# An antibody Fv against an actinomycete carrier domain

The binder covers a helical face of a carrier domain-containing protein from Actinomycetes, along with the adjoining loop and the C-terminus. This surface mixes hydrophobic side chains with charged ones. Nothing here is assayed: all structures and all effects on binding are model predictions.

Target: MENVTSVLDATLRAKIKSLVCEALRAEPGTVTLTSHFVDDHAADSLQFIDVLTSIERECDVLIDPQEMSRMTTLGGIYAVVAEAR

Starting Fv: VH: EVQLQESGPSLVKPSQTLSLTCSVTGDSVTSYSWSWIRKFPGNKLEYMGYIRASGRAYYHPSLKSRISITRDTSKNQYYLQLNSVTTEDTATYYCARALGRYWGQGTSVTVSS VL: DIVLTQSPATLSVTPGDSVSLSCRASQSVFNRLHWYQQKSHESPRLLIKYTKFLESGIPSRFSGSGSGTDFTLSINSVETEDFGMYFCQQRYNRPPTFGGGTKLEIK

Structure prediction before any mutation:
């Protein structure tokens, strides 16, 4: 598995983090590569769909919803977006 | 501005392979996902598959045994290959950027003896 | 596969009428439903993405609503350039699928 943080440029990673924080209503400092959206931020299914939709719209990428199981952390989202590009 | 253009034969005989090219300008085929969609007589649309920025492809299950989507990054083109065609494959074929904002003009393909 | 059923198959209207086109999914697609227009001899044109978001360059007389399995494309005060085919598309689950279309035609 390639290092996803080095594949996406810093501008795109910051944009994705901003979208995730907005969808989860979470403070940016509390969302790390490994913090778990369900366990650490109480995310539910609708919030995951909102994250997916926001990323597709703002990053202009196609993401298969079956990838949602991999999008439970910021690092997972970076990996999915890198592969969807 | 992003533009897509399909090219290839307009007539293919049954059992042969249909090969189409999509030429892309204004974007790189190594960015975004790129799809093939066809419209049958009677206005039925079918999403045939797409190729990701990574080069990995997804195919409609009903076509999986006979479809291939590939690309040539040096020519900024991607391709549809559909093996063992029948008259049921007669359609207008479109290339498109996968989220649907940009489409080629379409190319009509007839499969007939 | 997720089946999208569009109704009516044909809708005949006079310019200036307001209309609604229906798309019903065989299972929930949440908000991941999109609308395309296709005029004669043209490629499909994306109108609405994710149920309600207007694509850049699309007139504001177009709007979308719904969720889950029941979706509506509305056109407020139809113009002559709006006549043609309308298709819904889901991209919630593989394979992506289209509805059978609604033909909007002049009365």
């Amino acid at each position: 598995m390639e290092n996803v943080t080095s594949v996406l440029d810093a501008t795109l990673r910051a944009k994705i983090k901003s979208l995730v924080c907005e969808a989860l209503r979470a403070e940016p400092g509390t969302v790390t590569l490994t913090s778990h959206f369900v366990d650490d931020h109480a995310a539910d299914s609708l919030q995951f769909i909102d994250v997916l939709t926001s990323i597709e719209r703002e990053c202009d990428v196609l993401i298969d919803p079956q990838e949602m199981s991999r999008m439970t952390t910021l690092g997972g989202i970076y990996a999915v977006v890198a592969e969807a590009r | 501005e992003v533009q897509l253009q399909e090219s290839g034969p307009s007539l293919v005989k049954p059992s042969q392979t249909l090969s189409l090219t999509c030429s892309v300008t204004g974007d790189s085929v190594t960015s975004y996902s790129w799809s093939w969609i066809r419209k049958f007589p009677g206005n039925k649309l079918e999403y045939m598959g797409y190729i990701r920025a990574s080069g990995r492809a997804y195919y409609h299950p009903s076509l999986k045994s006979r479809i291939s989507i590939t690309r040539d990054t040096s020519k900024n083109q991607y391709y549809l290959q559909l093996n063992s065609v029948t008259t049921e494959d007669t359609a207008t074929y479109y290339c498109a950027r996968a989220l649907g904002r940009y489409w080629g003009q379409g190319t009509s393909v007839t499969v007939s003896s | 596969d997720i089946v999208l059923t569009q109704s009516p198959a044909t809708l005949s209207v006079t310019p200036g009428d307001s209309v609604s086109l229906s798309c019903r999914a065989s299972q929930s697609v949440f908000n991941r439903l999109h609308w395309y227009q296709q005029k004669s001899h043209e490629s499909p044109r994306l109108l609405i993405k994710y149920t309600k978001f207007l694509e850049s360059g699309i007139p504001s007389r177009f709007s979308g609503s719904g969720s889950g399995t029941d979706f509506t494309l509305s056109i407020n005060s139809v113009e002559t350039e709006d006549f043609g085919m309308y298709f819904c598309q889901q991209r919630y689950n593989r394979p992506p699928t289209f509805g059978g279309g609604t033909k909007l035609e002049i009365k």

Numbering runs sequentially along each chain rather than following an antibody scheme. Binder residues are marked VH or VL, and unmarked residues are the target's. Each mutant is built on and compared with the template, the best design so far.

## The CDR-L3 and CDR-L1 edge

Q: Does VL Y92G reduce predicted affinity for the target?

A: Yes, it reduces it. VL Tyr92 rests against Pro65, which glycine only grazes, so lost nonpolar contact is a likely cause. VH Leu99 also loses its packing on Asp60 and Val61.

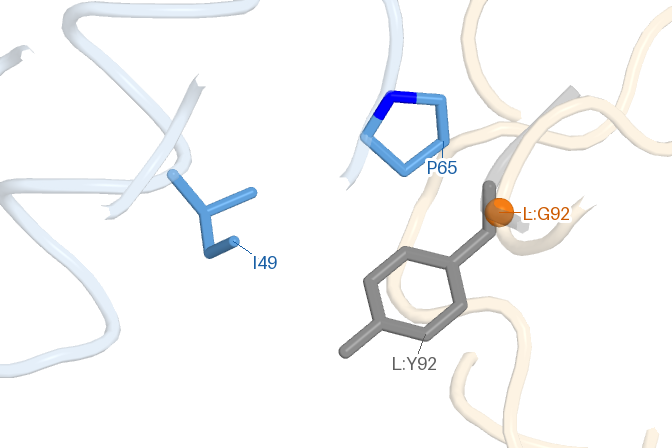
VL Y92G near Ile49 and Pro65, with the old side chain gray, the new one orange and target residues blue. Throughout, dashed lines are the polar contacts of just the one model drawn; the text follows the consensus of the predictions, so the two can differ.

Q: Is VL F30G+N31V a neutral change for predicted binding?

A: No, it is highly detrimental, and the model cannot place the mutant reliably. In the template, VL Phe30 covers Leu46 and Ile49, while VL Asn31 brushes Ile49 and Thr53. Removing the ring may expose this hydrophobic patch, but either substitution could be responsible.

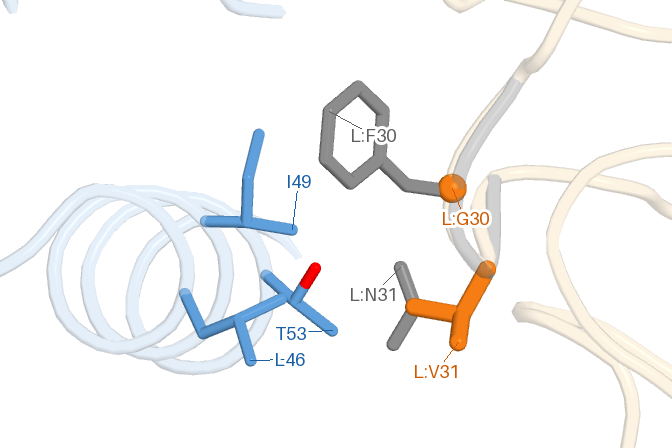
VL F30G+N31V laid onto the template's pose, near Leu46, Ile49 and Thr53.

## The VH loops and the target's C-terminus

Q: Suppose VH A53V+L99I is swapped in. Is that a predicted upgrade?

A: No, a large downgrade, with no trustworthy pose. The template's VH Ala53 touches Arg85 and hydrogen-bonds to it backbone to backbone, and VH Leu99 lies along Asp60, Val61 and Leu62. Both new residues branch close to the backbone, which could crowd either site.

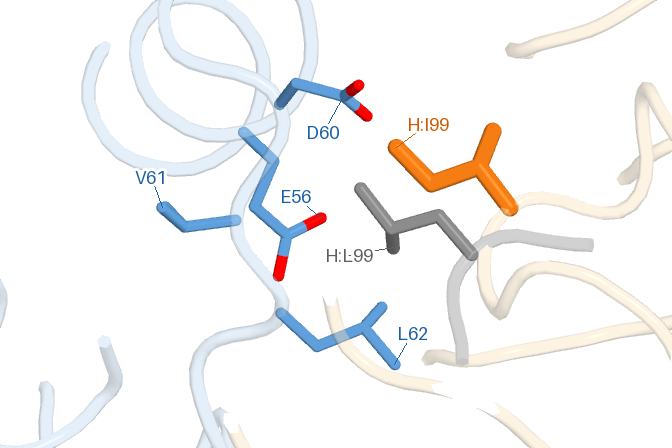
VH L99I beside Glu56, Asp60, Val61 and Leu62.

Q: Does VH R52Y + VL F53E make the modelled binder stickier?

A: No, about equally sticky. VH Tyr52 packs against Glu83 and Ala84, where arginine makes only glancing contacts. VL Glu53 keeps the phenylalanine's contact with Arg57 and adds a salt bridge. The cost of stripping water from those charges may offset the gain, and the template stays.

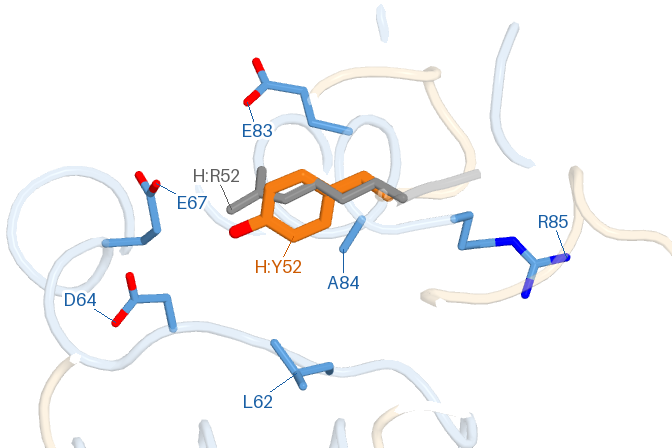
VH R52Y among Leu62, Asp64, Glu67, Glu83, Ala84 and Arg85.

Q: Does VH S54D + VL F53L disrupt the predicted association?

A: Yes, association is disrupted. VH Ser54's backbone bond to Arg85 disappears, and the aspartate sits near the likewise negative Glu83. VL Leu53 still packs on Arg57. Repulsion is plausible, despite a new salt bridge from VH Arg52 to Glu83, but neither substitution is tested alone.

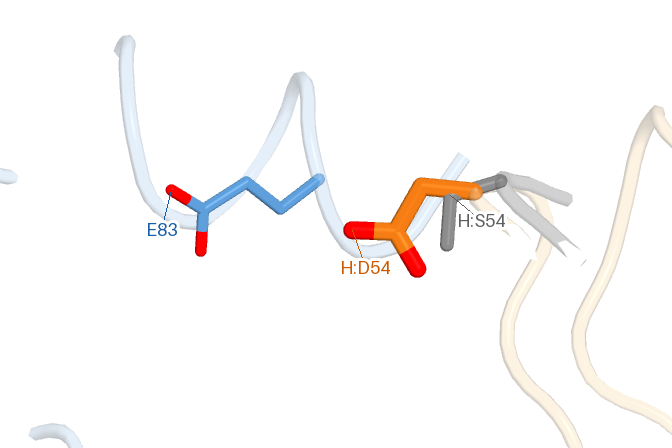
VH S54D next to Glu83.

Q: Is VH A98L predicted to bind more strongly than the template?

A: Yes, stronger, and it becomes the template. Alanine packs only on Leu62, whereas leucine also reaches Val61, probably burying more hydrophobic surface. VH Ser33 gains a backbone hydrogen bond to Asp60, and VH Arg52 bonds to the Ala84 backbone. The gain comes despite the loss of VH Arg97's salt bridge with Asp60.

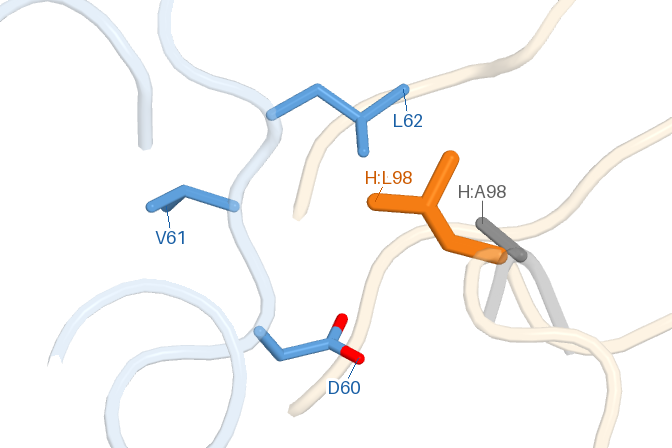
VH A98L beside Asp60, Val61 and Leu62, with the old binder laid onto the new pose.

Q: Does VH A53V + VL V29I lower the computed affinity?

A: No, it raises it, and both substitutions carry forward. VH Val53 packs against Arg85, which alanine now scarcely reaches, and VH Ser54 bonds to that residue's backbone. VL position 29 has no lasting target contact with either side chain, though it could act indirectly. Since valine is tolerated here, suspicion for the earlier VH A53V+L99I result shifts toward L99I, albeit on a different template.

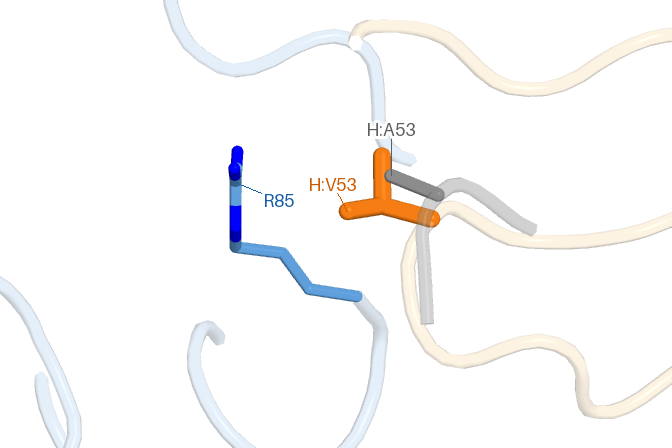
VH A53V next to Arg85.

## Around Glu56, Arg57 and Asp60

Q: Is VH L99N + VL R32K neutral for binding in the model?

A: No, it is strongly detrimental. VH Leu99 lightly touches Glu56, Arg57 and the stretch from Asp60 to Leu62, while asparagine grazes only Asp60. VL Lys32 preserves arginine's salt bridge with Glu56 but not its packing on Leu52. Either loss could matter.

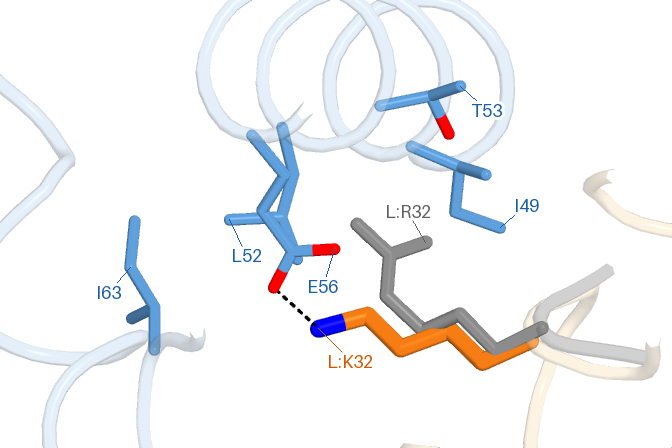
VL R32K among Ile49, Leu52, Thr53, Glu56 and Ile63.

Q: Would swapping in VH S33I upgrade predicted binding?

A: No, it is a steep downgrade. The backbone hydrogen bond from VH Ser33 to Asp60 gives way to faint contacts with Asp60, Val61, Leu62 and Ala84. The pose shifts, and VH Arg52 loses its bond to Ala84. Isoleucine seems too bulky for this spot.

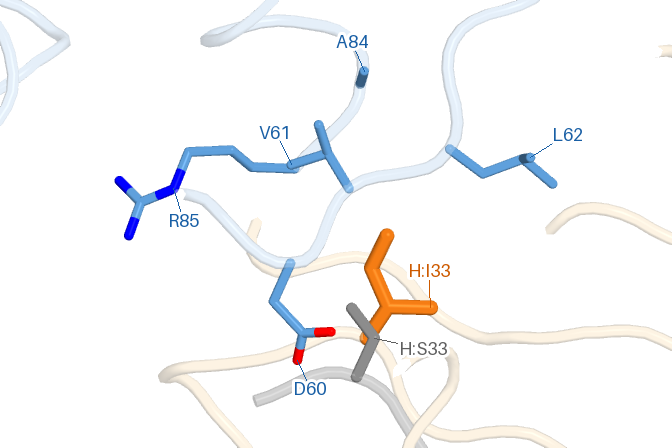
VH S33I near Asp60, Val61, Leu62, Ala84 and Arg85.

Q: Does VH L99N alone make the binder stickier in the model?

A: No, far less sticky, so it suffices to explain the loss seen with VL R32K included. Leucine's broad, light contact again shrinks to a brush with Asp60, and VH Leu98 stops packing on Asp60 and Leu62. VH Leu99 may help seat its neighbour in a way the polar asparagine cannot.

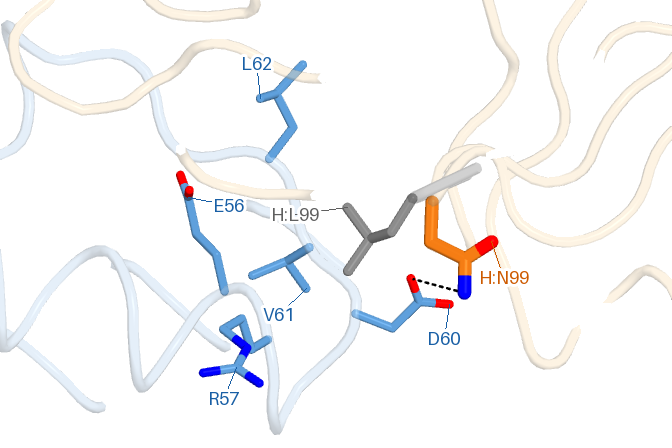
VH L99N beside Glu56, Arg57, Asp60, Val61 and Leu62.

Q: Is VL Y50G+F53L expected to disrupt association?

A: Yes, association is disrupted. VL Tyr50 lies against Thr53 and Arg57 and hydrogen-bonds to Glu56, and glycine keeps none of this. VL position 53 only skims Arg57 before and after. The missing tyrosine is the likelier cause, although F53L occurs in both this mutant and an earlier weakened one.

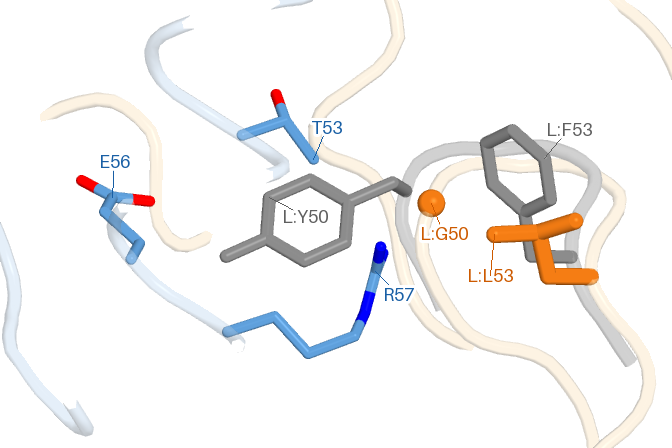
VL Y50G+F53L facing Thr53, Glu56 and Arg57.

## Leu62 and the neighbouring helices

Q: Is VL F30I+P96I a stronger predicted binder than the template?

A: Yes, stronger, and it is the new template. The direct contacts do not explain why. VL Phe30's packing on Ile49 and Met68 loosens to light contact with isoleucine, and VL position 96 still only grazes Leu62. Elsewhere, VL Tyr50 gains packing on Glu56 and VL Tyr92 on Met68, while the bonds from VH Arg52 to Ala84 and between the VH Ser54 and Arg85 backbones are lost. VL may settle better overall, but neither substitution can be credited alone.

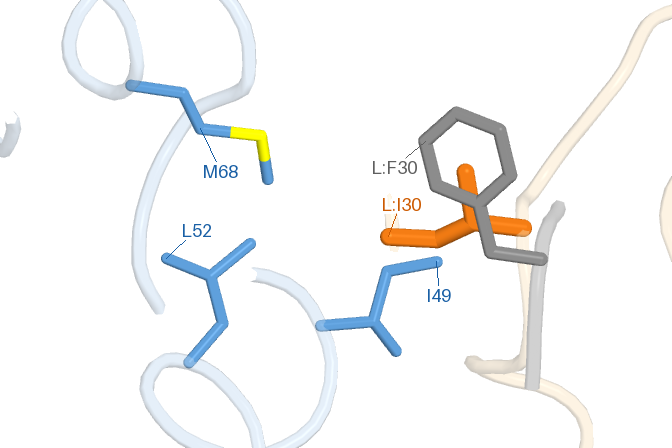
VL F30I near Ile49, Leu52 and Met68.

Q: Does VH L98Y + VL R94N reduce the expected affinity?

A: Yes, sharply. VH Tyr98 keeps leucine's contacts with Asp60 and Leu62 but misses Val61. VL Asn94 gives up arginine's salt bridge with Asp64 and merely brushes Leu62. VH Tyr50 also comes off Leu62. Poorer fit and lost charge pairing may both contribute.

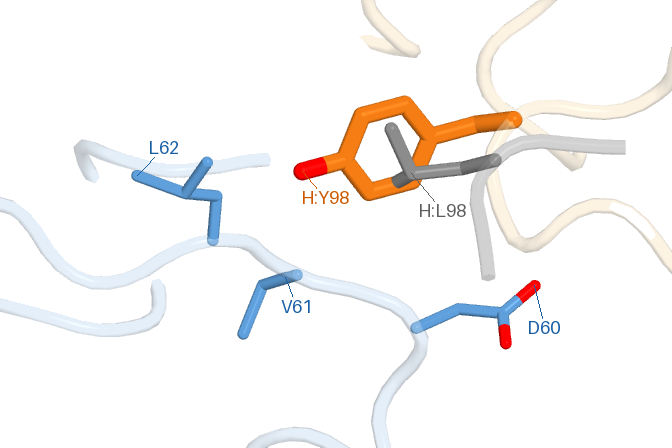
VH L98Y beside Asp60, Val61 and Leu62.

Q: Is VH R52W+L99W neutral as far as computed binding goes?

A: No, it is very detrimental, leaving the pose uncertain. In the template, VH Arg52 rests on Arg85 and VH Leu99 on Arg57. Tryptophan may be too large at one or both sites.

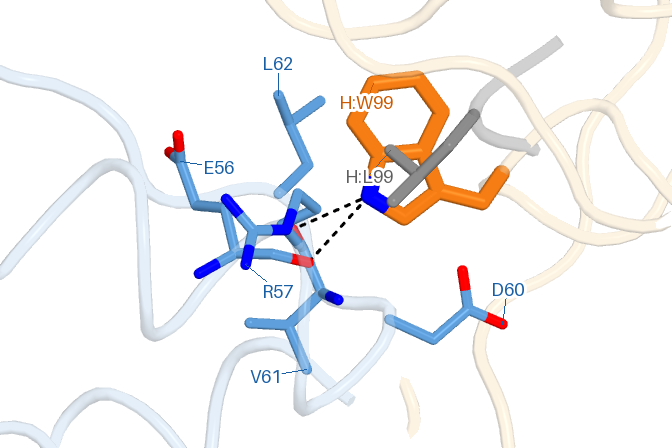
VH L99W near Glu56, Arg57, Asp60, Val61 and Leu62.

Q: Suppose VL R32V goes in. Does the model see an upgrade?

A: No, a major downgrade, with no dependable placement on the target. VL Arg32 forms a salt bridge with Glu56, which the short, uncharged valine cannot do. This single substitution suggests that the charge, the reach or both matter here.

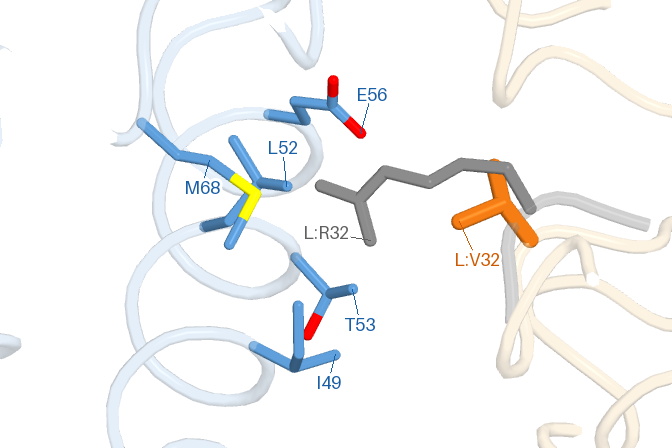
VL R32V near Ile49, Leu52, Thr53, Glu56 and Met68.

Q: Is VL P95T+I96F predicted to make the binder stickier?

A: No, much less sticky. VL Phe96 packs on Leu62 more than isoleucine does, and VL position 95 has no stable target contact either way. However, VH Arg56 loses its bonds to the Glu83 and Arg85 backbones, and VH Leu98 leaves Asp60. The ring may displace VH, or losing proline may reshape CDR-L3.

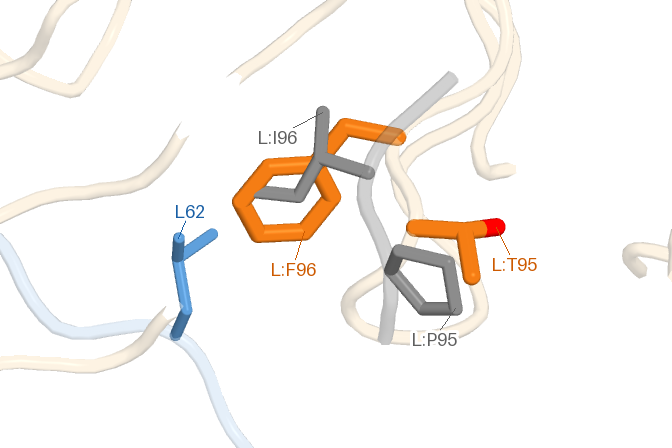
VL P95T+I96F near Leu62.

## The assembled interface

The best design carries VH A53V+A98L and VL V29I+F30I+P96I. It is predicted to bind far better than the starting Fv, with a confidently modelled interface.

Final Fv: VH: EVQLQESGPSLVKPSQTLSLTCSVTGDSVTSYSWSWIRKFPGNKLEYMGYIRVSGRAYYHPSLKSRISITRDTSKNQYYLQLNSVTTEDTATYYCARLLGRYWGQGTSVTVSS VL: DIVLTQSPATLSVTPGDSVSLSCRASQSIINRLHWYQQKSHESPRLLIKYTKFLESGIPSRFSGSGSGTDFTLSINSVETEDFGMYFCQQRYNRPITFGGGTKLEIK

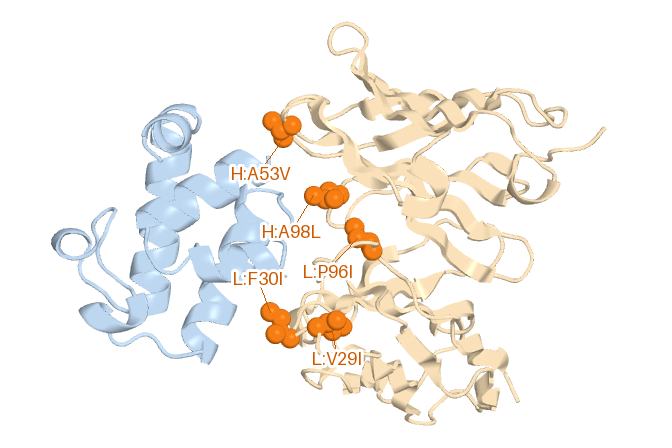
The final complex, with the target pale blue, the binder pale orange and side chains that differ from the start as orange spheres.

The predictions favor hydrophobic cover for the Asp60 to Leu62 stretch, supplied by VH Leu98 and flanked by VH Tyr32 and Tyr50. They also favor leucine at VH 99, against Arg57, and a small residue at VH 33, whose backbone bonds to Asp60. At the C-terminus, VH Val53 packs on Arg85, while VH Ser54 and Arg56 bond to the target's backbone.

In VL, the preferred design pairs positive side chains with the target's acids: VL Arg32 with Glu56 and VL Arg94 with Asp64. It lays VL Tyr50 over Thr53, Glu56 and Arg57, and VL Tyr92 over Pro65 and Met68, keeping VL 30 hydrophobic near Ile49.

The predictions disfavor glycine at VL 92, valine at VL 32, isoleucine at VH 33 and asparagine at VH 99. Less certainly, because the evidence comes from paired substitutions, they argue against glycine at VL 30 or 50, an acid at VH 54, and large rings at VH 98, VH 99 or VL 96.